Scientist: The target is an autophagy-related protein from pineapple, Ananas comosus, and the binder is a 94-residue minibinder.

Target: MRQMLPFKEEFTFEERLQESKDILAKYPDRVPVVVERFSRTDLPEMEKRKFLVPCDMTVGQFIHILRSRLHLPSGKALFIFIQDTLPQTASIMDSMYQQYKDEDGFLYMCYSSEKTFG

Starting binder: NKEEKEEKEIAEDLFLIAIKVFSKKEMKKIIKILDKIEDILLNRLFAEPEEKEEEKGVKEETEEEERKRKRLQKILIIVAILKEKFEEYLKKNQ

The predicted pose of the binder on its target:
């Protein structure tokens, strides 16, 4: 089974910055998000990691989509982290983007079955 | 949020009806159908940049396009929640 390289290791900063600028210029009503698996979790790897998320979607709504893509039953724990913090599910994705976006213009999210990095 | 509550309620209502009407075999088939619907909606709403960038520059939505997009988003979220409920049900009831 081949493990995918972290997005920041697969692409240079300049490549990521140019891509996010192009995305934002073309799709001003979307936020570019990269979702990656925490290396020590028992959760499956996601088939796609890059999403252009509607600005007005809540974190909670996006989490439902992520749970569905991972085929997680409603009882299975899924925690989403942005810069080691758990965002409020009522938060709007655009707000999370503006507050936490990386210098390369992408918002990075990490998922785990456990509430702590540890 | 009010929209998310509504989406959860609709998904719960559909799920409760489905478990009374369909067998476990039929539910597995329903999950596959929901998976396909989800894929279609994701491609339409969460377009990957490379496929759409070839056509045009900046694209702003009309009011009608925004209304349609929000309806499709609601459907997508309901489908995602419903799929999750079916998967949990089948896991518990083998």
């Amino acid at each position: 089974m081949r493990q995918m390289l972290p997005f920041k290791e697969e692409f240079t900063f300049e490549e990521r910055l140019q891509e996010s600028k192009d995305i934002l210029a073309k799709y001003p009503d979307r936020v570019p998000v990269v979702v990656e698996r925490f290396s020590r979790t028992d959760l499956p790897e996601m088939e796609k990691r890059k999403f252009l998320v509607p600005c007005d979607m809540t974190v909670g709504q996006f989490i439902h989509i992520l749970r569905s893509r991972l085929h997680l039953p409603s009882g299975k724990a899924l925690f989403i982290f942005i810069q080691d913090t758990l965002p409020q599910t009522a938060s709007i994705m655009d707000s999370m983007y503006q507050q936490y976006k990386d210098e390369d213009g992408f918002l990075y999210m990490c998922y785990s079955s456990e509430k702590t990095f540890g | 949020n009010k929209e998310e509550k509504e989406e959860k309620e609709i998904a719960e209502d559909l799920f409760l009806i489905a478990i009374k009407v369909f067998s476990k075999k039929e539910m597995k088939k329903i999950i596959k159908i929901l998976d396909k619907i989800e894929d279609i909606l994701l491609n339409r709403l969460f377009a990957e940049p490379e496929e759409k960038e070839e056509e045009k520059g900046v694209k702003e939505e009309t009011e009608e396009e925004e209304r349609k997009r929000k309806r499709l988003q609601k459907i997508l979220i309901i489908v995602a929640i419903l799929k999750e409920k079916f998967e949990e049900y089948l896991k518990k009831n083998q």

What is the site like?

Colleague: It combines a hydrophobic patch around target F51, L52 and I65 with charged residues such as D29, D56 and R69. The binder meets it mainly through its second and fourth helices. All structures and binding outcomes here are computed, not measured. Each mutant is compared with the reference, the best design so far, and replaces it only by doing better.

Scientist: What does K70M do to the starting binder?

Colleague: Predicted affinity is about the same. Methionine trades a salt bridge with target D56 for simple contact, so that charge pair seems dispensable.

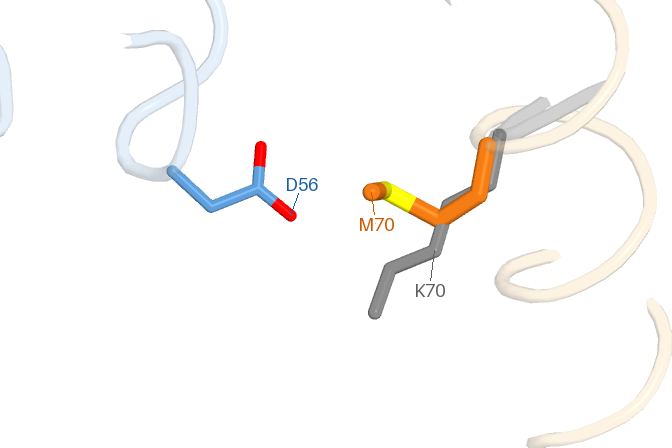
Binder K70M beside target D56, with the old side chain gray, the new one orange and target residues blue. Throughout, dashed lines are the polar contacts of just the one model drawn; the description keeps to bonds found in a majority of the models.

Scientist: And L76F, also in the fourth helix?

Colleague: It is predicted to stabilize the complex and becomes the reference. Leucine reached only target I65, whereas phenylalanine lies against H64, I65 and S68, probably covering that helix better. The binder also shifts: its E38 and D39 lose salt bridges to target R69, while its N43 gains a hydrogen bond there.

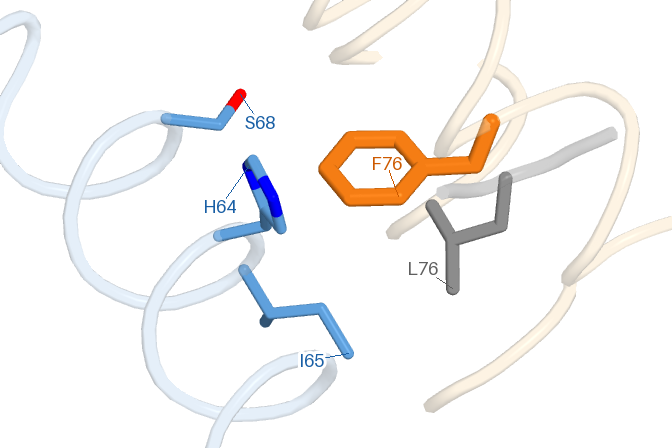
L76F with target H64, I65 and S68.

Scientist: What about L45W, in the second helix?

Colleague: Predicted affinity is much lower. Both side chains only graze target R30, and the contacts don't explain the drop.

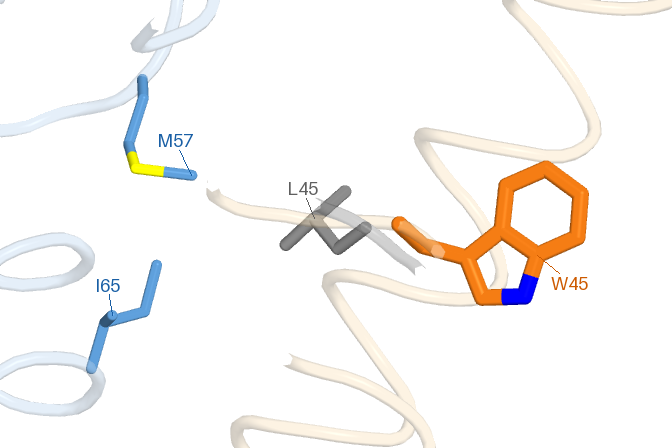
L45W with target M57 and I65.

Scientist: How does E53A+V58P+K59V+E60K fare, in the third helix and the following loop?

Colleague: Predicted affinity is higher, and all four are carried forward. Valine keeps the backbone hydrogen bond to target K26 and the contact with Y27, without lysine's like charge beside K26. Likewise, E60K removes an acid near target D29. Proline still rests against target P28, and alanine brushes K26. Less repulsion may help, but no substitution can be credited alone.

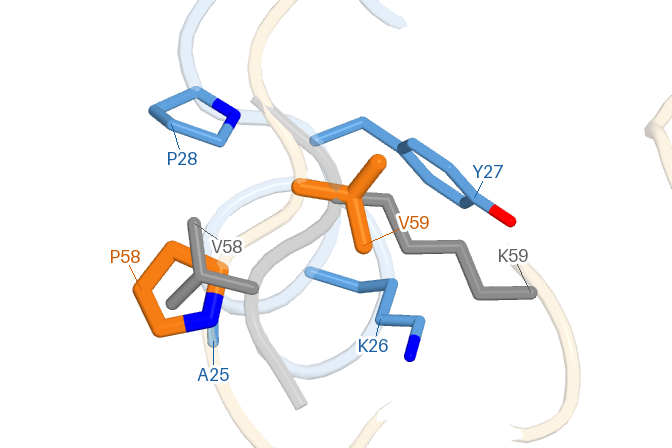
K59V and V58P with target A25, K26, Y27 and P28.

Scientist: What does L45W do on this reference?

Colleague: Again it is predicted to destabilize the complex greatly. Tryptophan now reaches target I65, while binder K91 loses a hydrogen bond to the backbone of target S74. The double ring may be too bulky here.

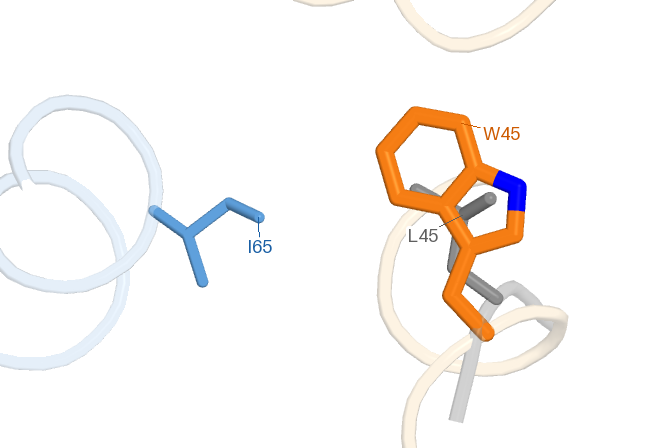
L45W with target I65.

Scientist: And F76R?

Colleague: Predicted affinity falls sharply. Arginine hydrogen-bonds to target H64 and still touches I65, but loses S68, and binder Q73 and I77 lose contacts too. A flexible, charged chain is probably a poor substitute for a flat, nonpolar ring on this surface.

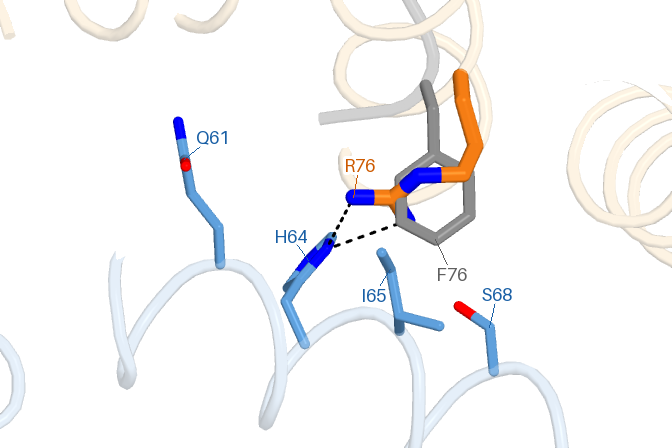
F76R with target Q61, H64, I65 and S68.

Scientist: What happens with E61R, in the binder's loop?

Colleague: The complex is predicted to be more stable, so this is the new reference. Glutamate paired with target R30 but sat close to the acidic D29. Arginine reverses that, lying against D29 and forming a salt bridge with it. That pairing appears to be worth the like charge near R30.

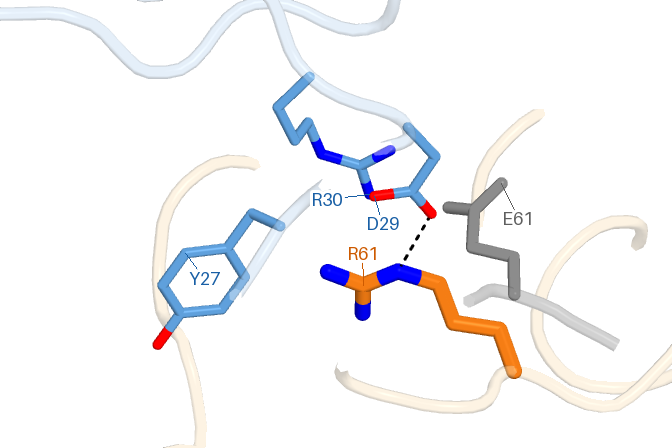
E61R with target Y27, D29 and R30.

Scientist: How about E4D+K56A+F76Y+E88M?

Colleague: Together they give a far lower predicted affinity. The binder shifts, and tyrosine meets target Q61 instead of H64, I65 and S68. Binder position 4 loses its hydrogen bond to target T58, while positions 56 and 88 had little contact to lose. Tyrosine's hydroxyl might be unwelcome, but its effect isn't isolated.

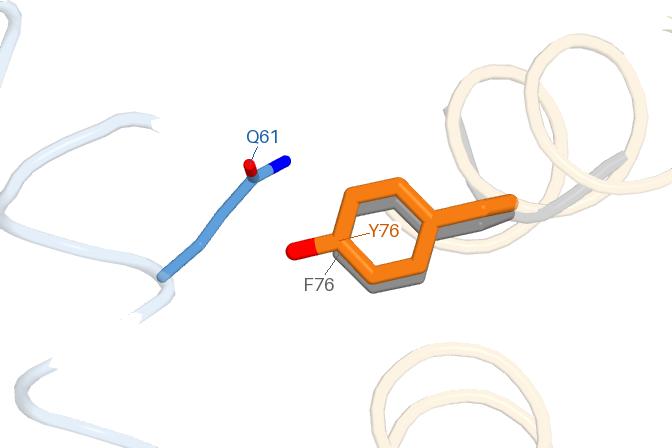
F76Y with target Q61, the old binder laid onto the new pose.

Scientist: What does D39L do?

Colleague: It is predicted to destabilize the complex. Aspartate only skimmed target R69 and H71, and leucine finds no lasting partner. Binder N43 also loses its hydrogen bond to target R69, so the substitution may disturb that polar neighborhood.

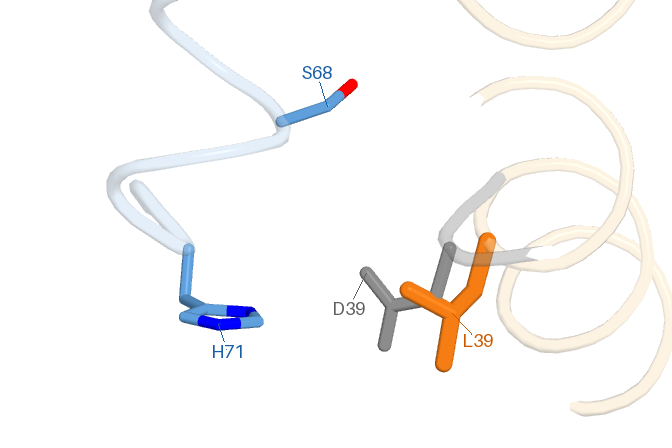
D39L with target S68 and H71.

Scientist: And E66R, in the fourth helix?

Colleague: Predicted affinity hardly moves. A like charge near target D29 disappears, but arginine gains no partner, and hydrogen bonds to target T58 and Q61 are lost elsewhere.

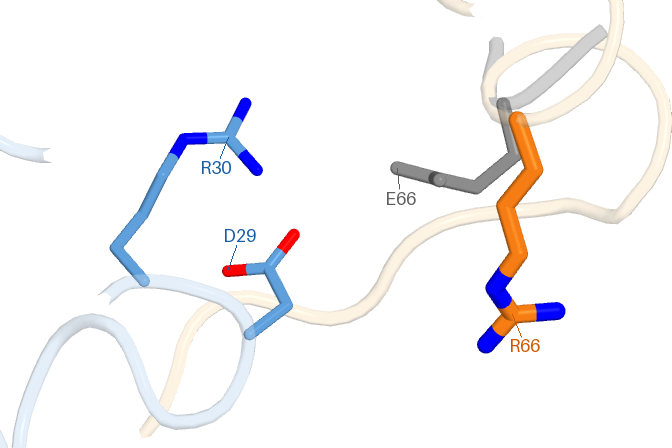
E66R with target D29 and R30.

Scientist: What about E84D?

Colleague: The predicted stability is essentially unchanged. The shorter acid keeps touching target S74 but gives up the salt bridge to R67, which suggests that bridge contributes little.

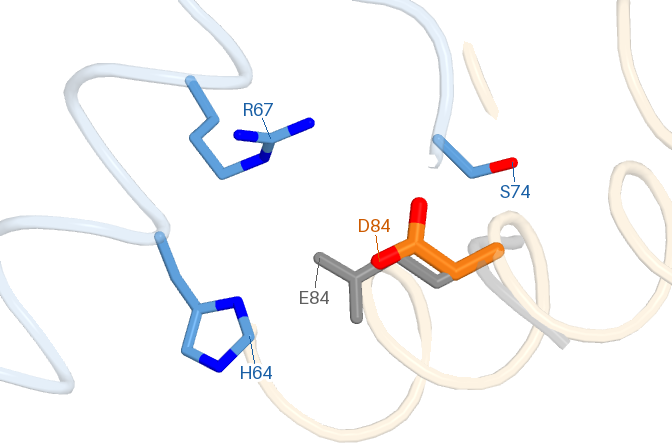
E84D with target H64, R67 and S74.

Scientist: And E7Y, in the first helix?

Colleague: It makes no real difference to predicted affinity. Tyrosine, like glutamate, only brushes target Q61, so the ring adds little contact.

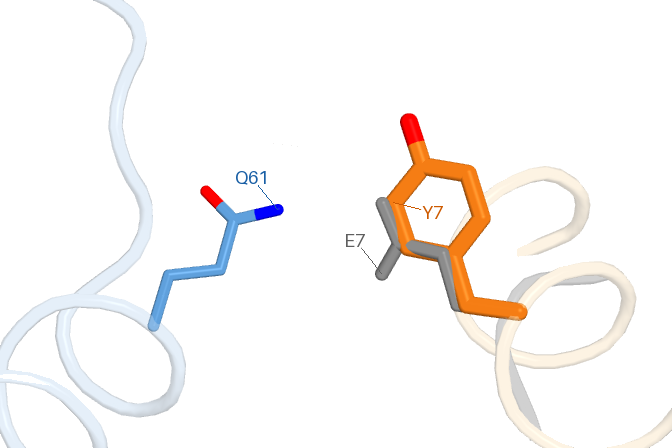
E7Y with target Q61.

Scientist: How does E7K+E38Q+K56R+I81M do?

Colleague: This mutant is predicted to destabilize the complex severely. Glutamine loses the hydrogen bond that binder E38 made to target S68, and bonds to target T58 and R69 vanish elsewhere. The other three positions had only marginal contacts. The lost bonds may matter, though the blame can't be divided.

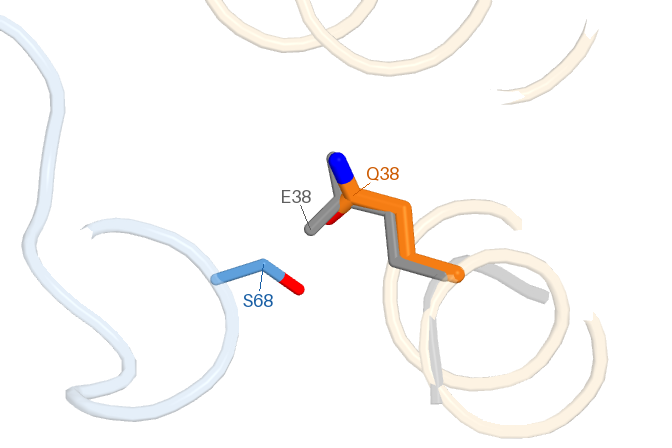
E38Q with target S68.

Scientist: What about N1S+L42D+F46L+E84D?

Colleague: Predicted affinity is far lower. Aspartate at 42 forms a salt bridge with target R69 but leaves I65, and leucine at 46 keeps target F51 and I65 but loses L52. Binder position 1 stays out of contact, and E84D alone was neutral. Thinner hydrophobic packing at 42 and 46 is a plausible cause.

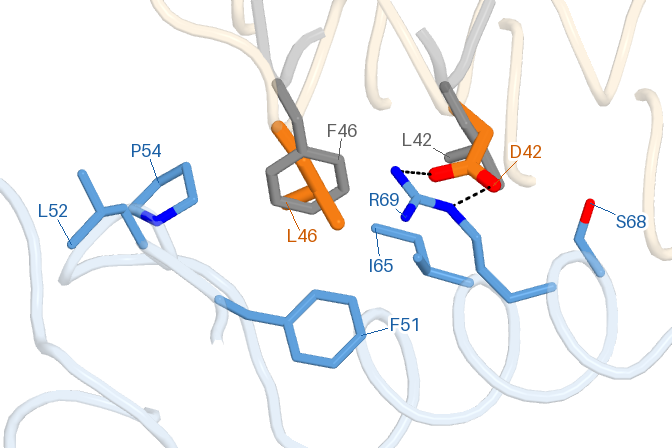
F46L and L42D with target F51, L52, P54, I65, S68 and R69.

Scientist: And E38K+N43K+R61M+K91V?

Colleague: A large loss of stability is predicted. Lysine at 38 still hydrogen-bonds to target S68, but lysine at 43 loses the bond to target R69, and methionine cannot form the salt bridge with target D29. Valine drops light contacts with target S74 and G75. Several of these could contribute.

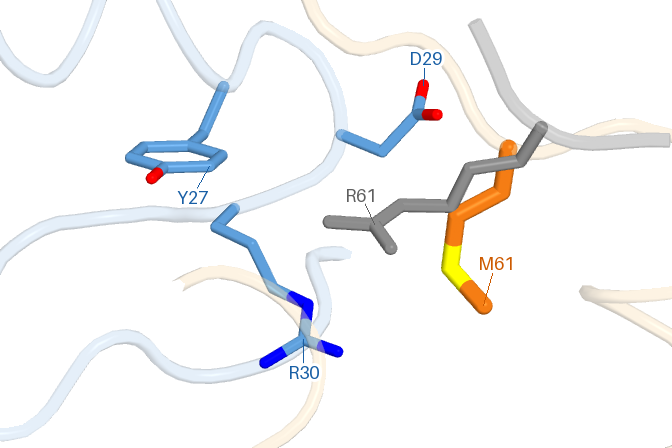
R61M with target Y27, D29 and R30.

Scientist: What does L45F do?

Colleague: Predicted affinity stays level. Leucine grazed target M57 and I65, and phenylalanine settles against P54 and M57. A single ring seems to fit where tryptophan's two did not, though without benefit.

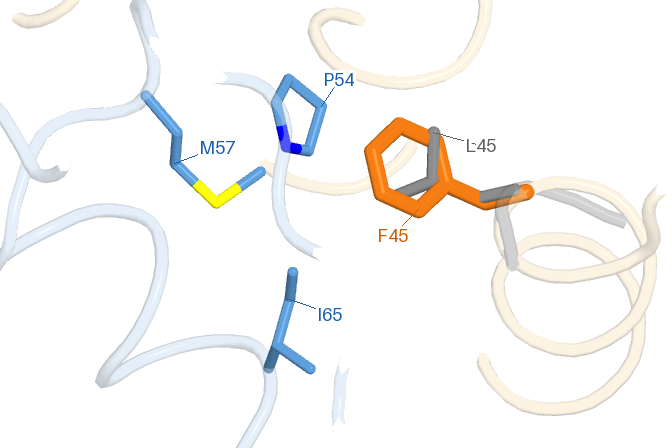
L45F with target P54, M57 and I65.

Scientist: And R61W?

Colleague: Predicted affinity is lower. Tryptophan lies against target Y27 and abandons the salt bridge with D29, while binder G57 loses a backbone hydrogen bond to target K26. This supports the idea that the position benefits from positive charge more than bulk.

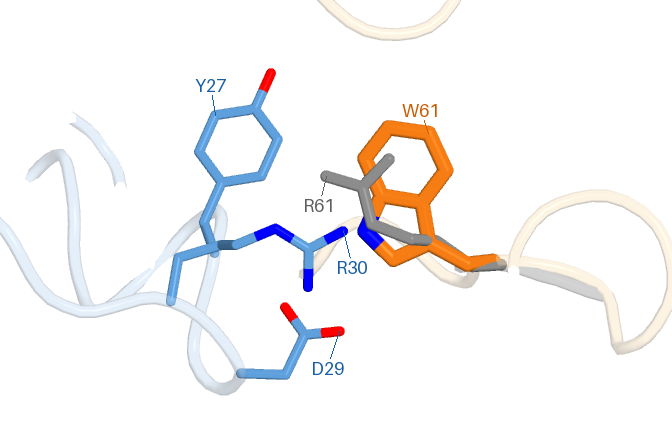
R61W with target Y27, D29 and R30.

Scientist: How about E7L+L42D+N43D+E48Q?

Colleague: The combination is predicted to destabilize the complex. Aspartate at 42 pairs with target K48 and R69 but leaves I65, and position 43 loses its hydrogen bond. Glutamine adds contact with target L52, while leucine at 7 touches nothing consistently. The binder shifts, taking its F76 off target H64 and S68. The new salt bridges apparently don't make up for those losses.

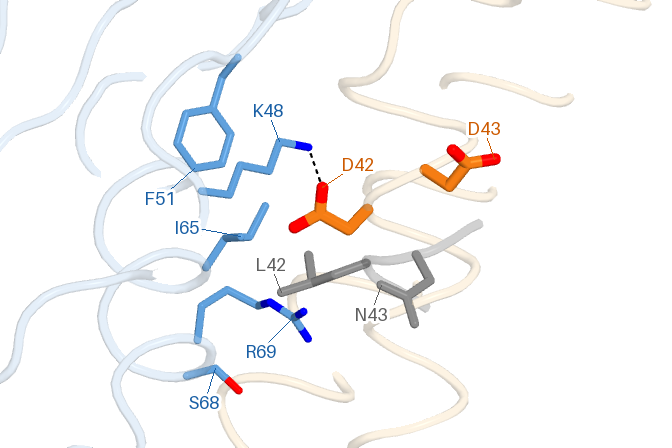
L42D and N43D with target K48, F51, I65, S68 and R69.

Scientist: And L42V?

Colleague: Predicted affinity is similar. Valine preserves the contacts with target I65 and R69, so a smaller hydrophobic side chain appears sufficient.

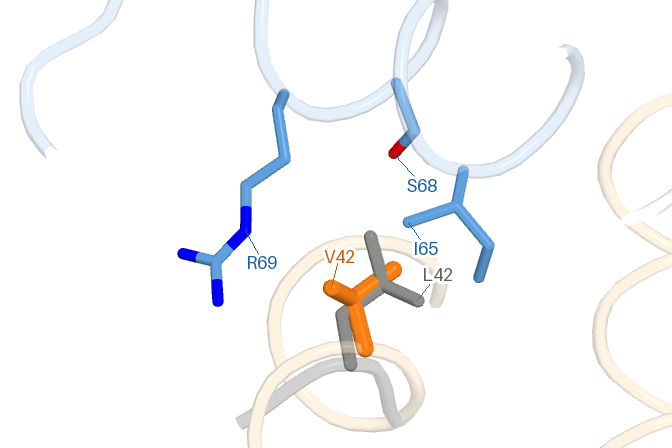
L42V with target I65, S68 and R69.

Scientist: Which design is best overall?

Colleague: The one carrying E53A+V58P+K59V+E60K+E61R+L76F. Its predicted affinity is much higher than the starting binder's, and its interface is modelled with confidence.

Final binder: NKEEKEEKEIAEDLFLIAIKVFSKKEMKKIIKILDKIEDILLNRLFAEPEEKAEEKGPVKRTEEEERKRKRLQKIFIIVAILKEKFEEYLKKNQ

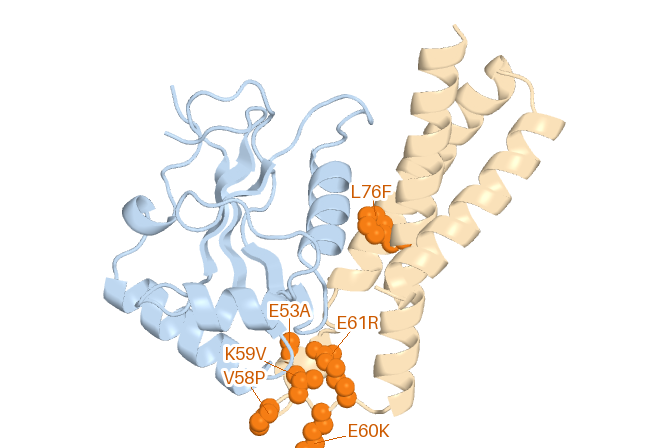
The final complex, with the target pale blue, the binder pale orange and side chains that differ from the start as orange spheres.

Scientist: So what does this target want from a binder?

Colleague: The predictions favor phenylalanine at binder 76, against target H64, I65 and S68, and arginine at binder 61, paired with target D29. They favor a loop that follows target K26 to P28 with backbone hydrogen bonds and less charge repulsion. Binder 42 suits leucine or valine against target I65. Binder F46 on target F51 and L52, and the hydrogen bonds from binder E38 and N43 to target S68 and R69, look worth keeping, though those residues were changed only in combinations.

The predictions disfavor tryptophan at binder 45 or 61, arginine at 76, leucine at 39 and, less certainly, aspartate at 42. The salt bridges from binder 70 and 84 each appear optional, and adding new ones at the expense of hydrophobic packing brings no predicted gain.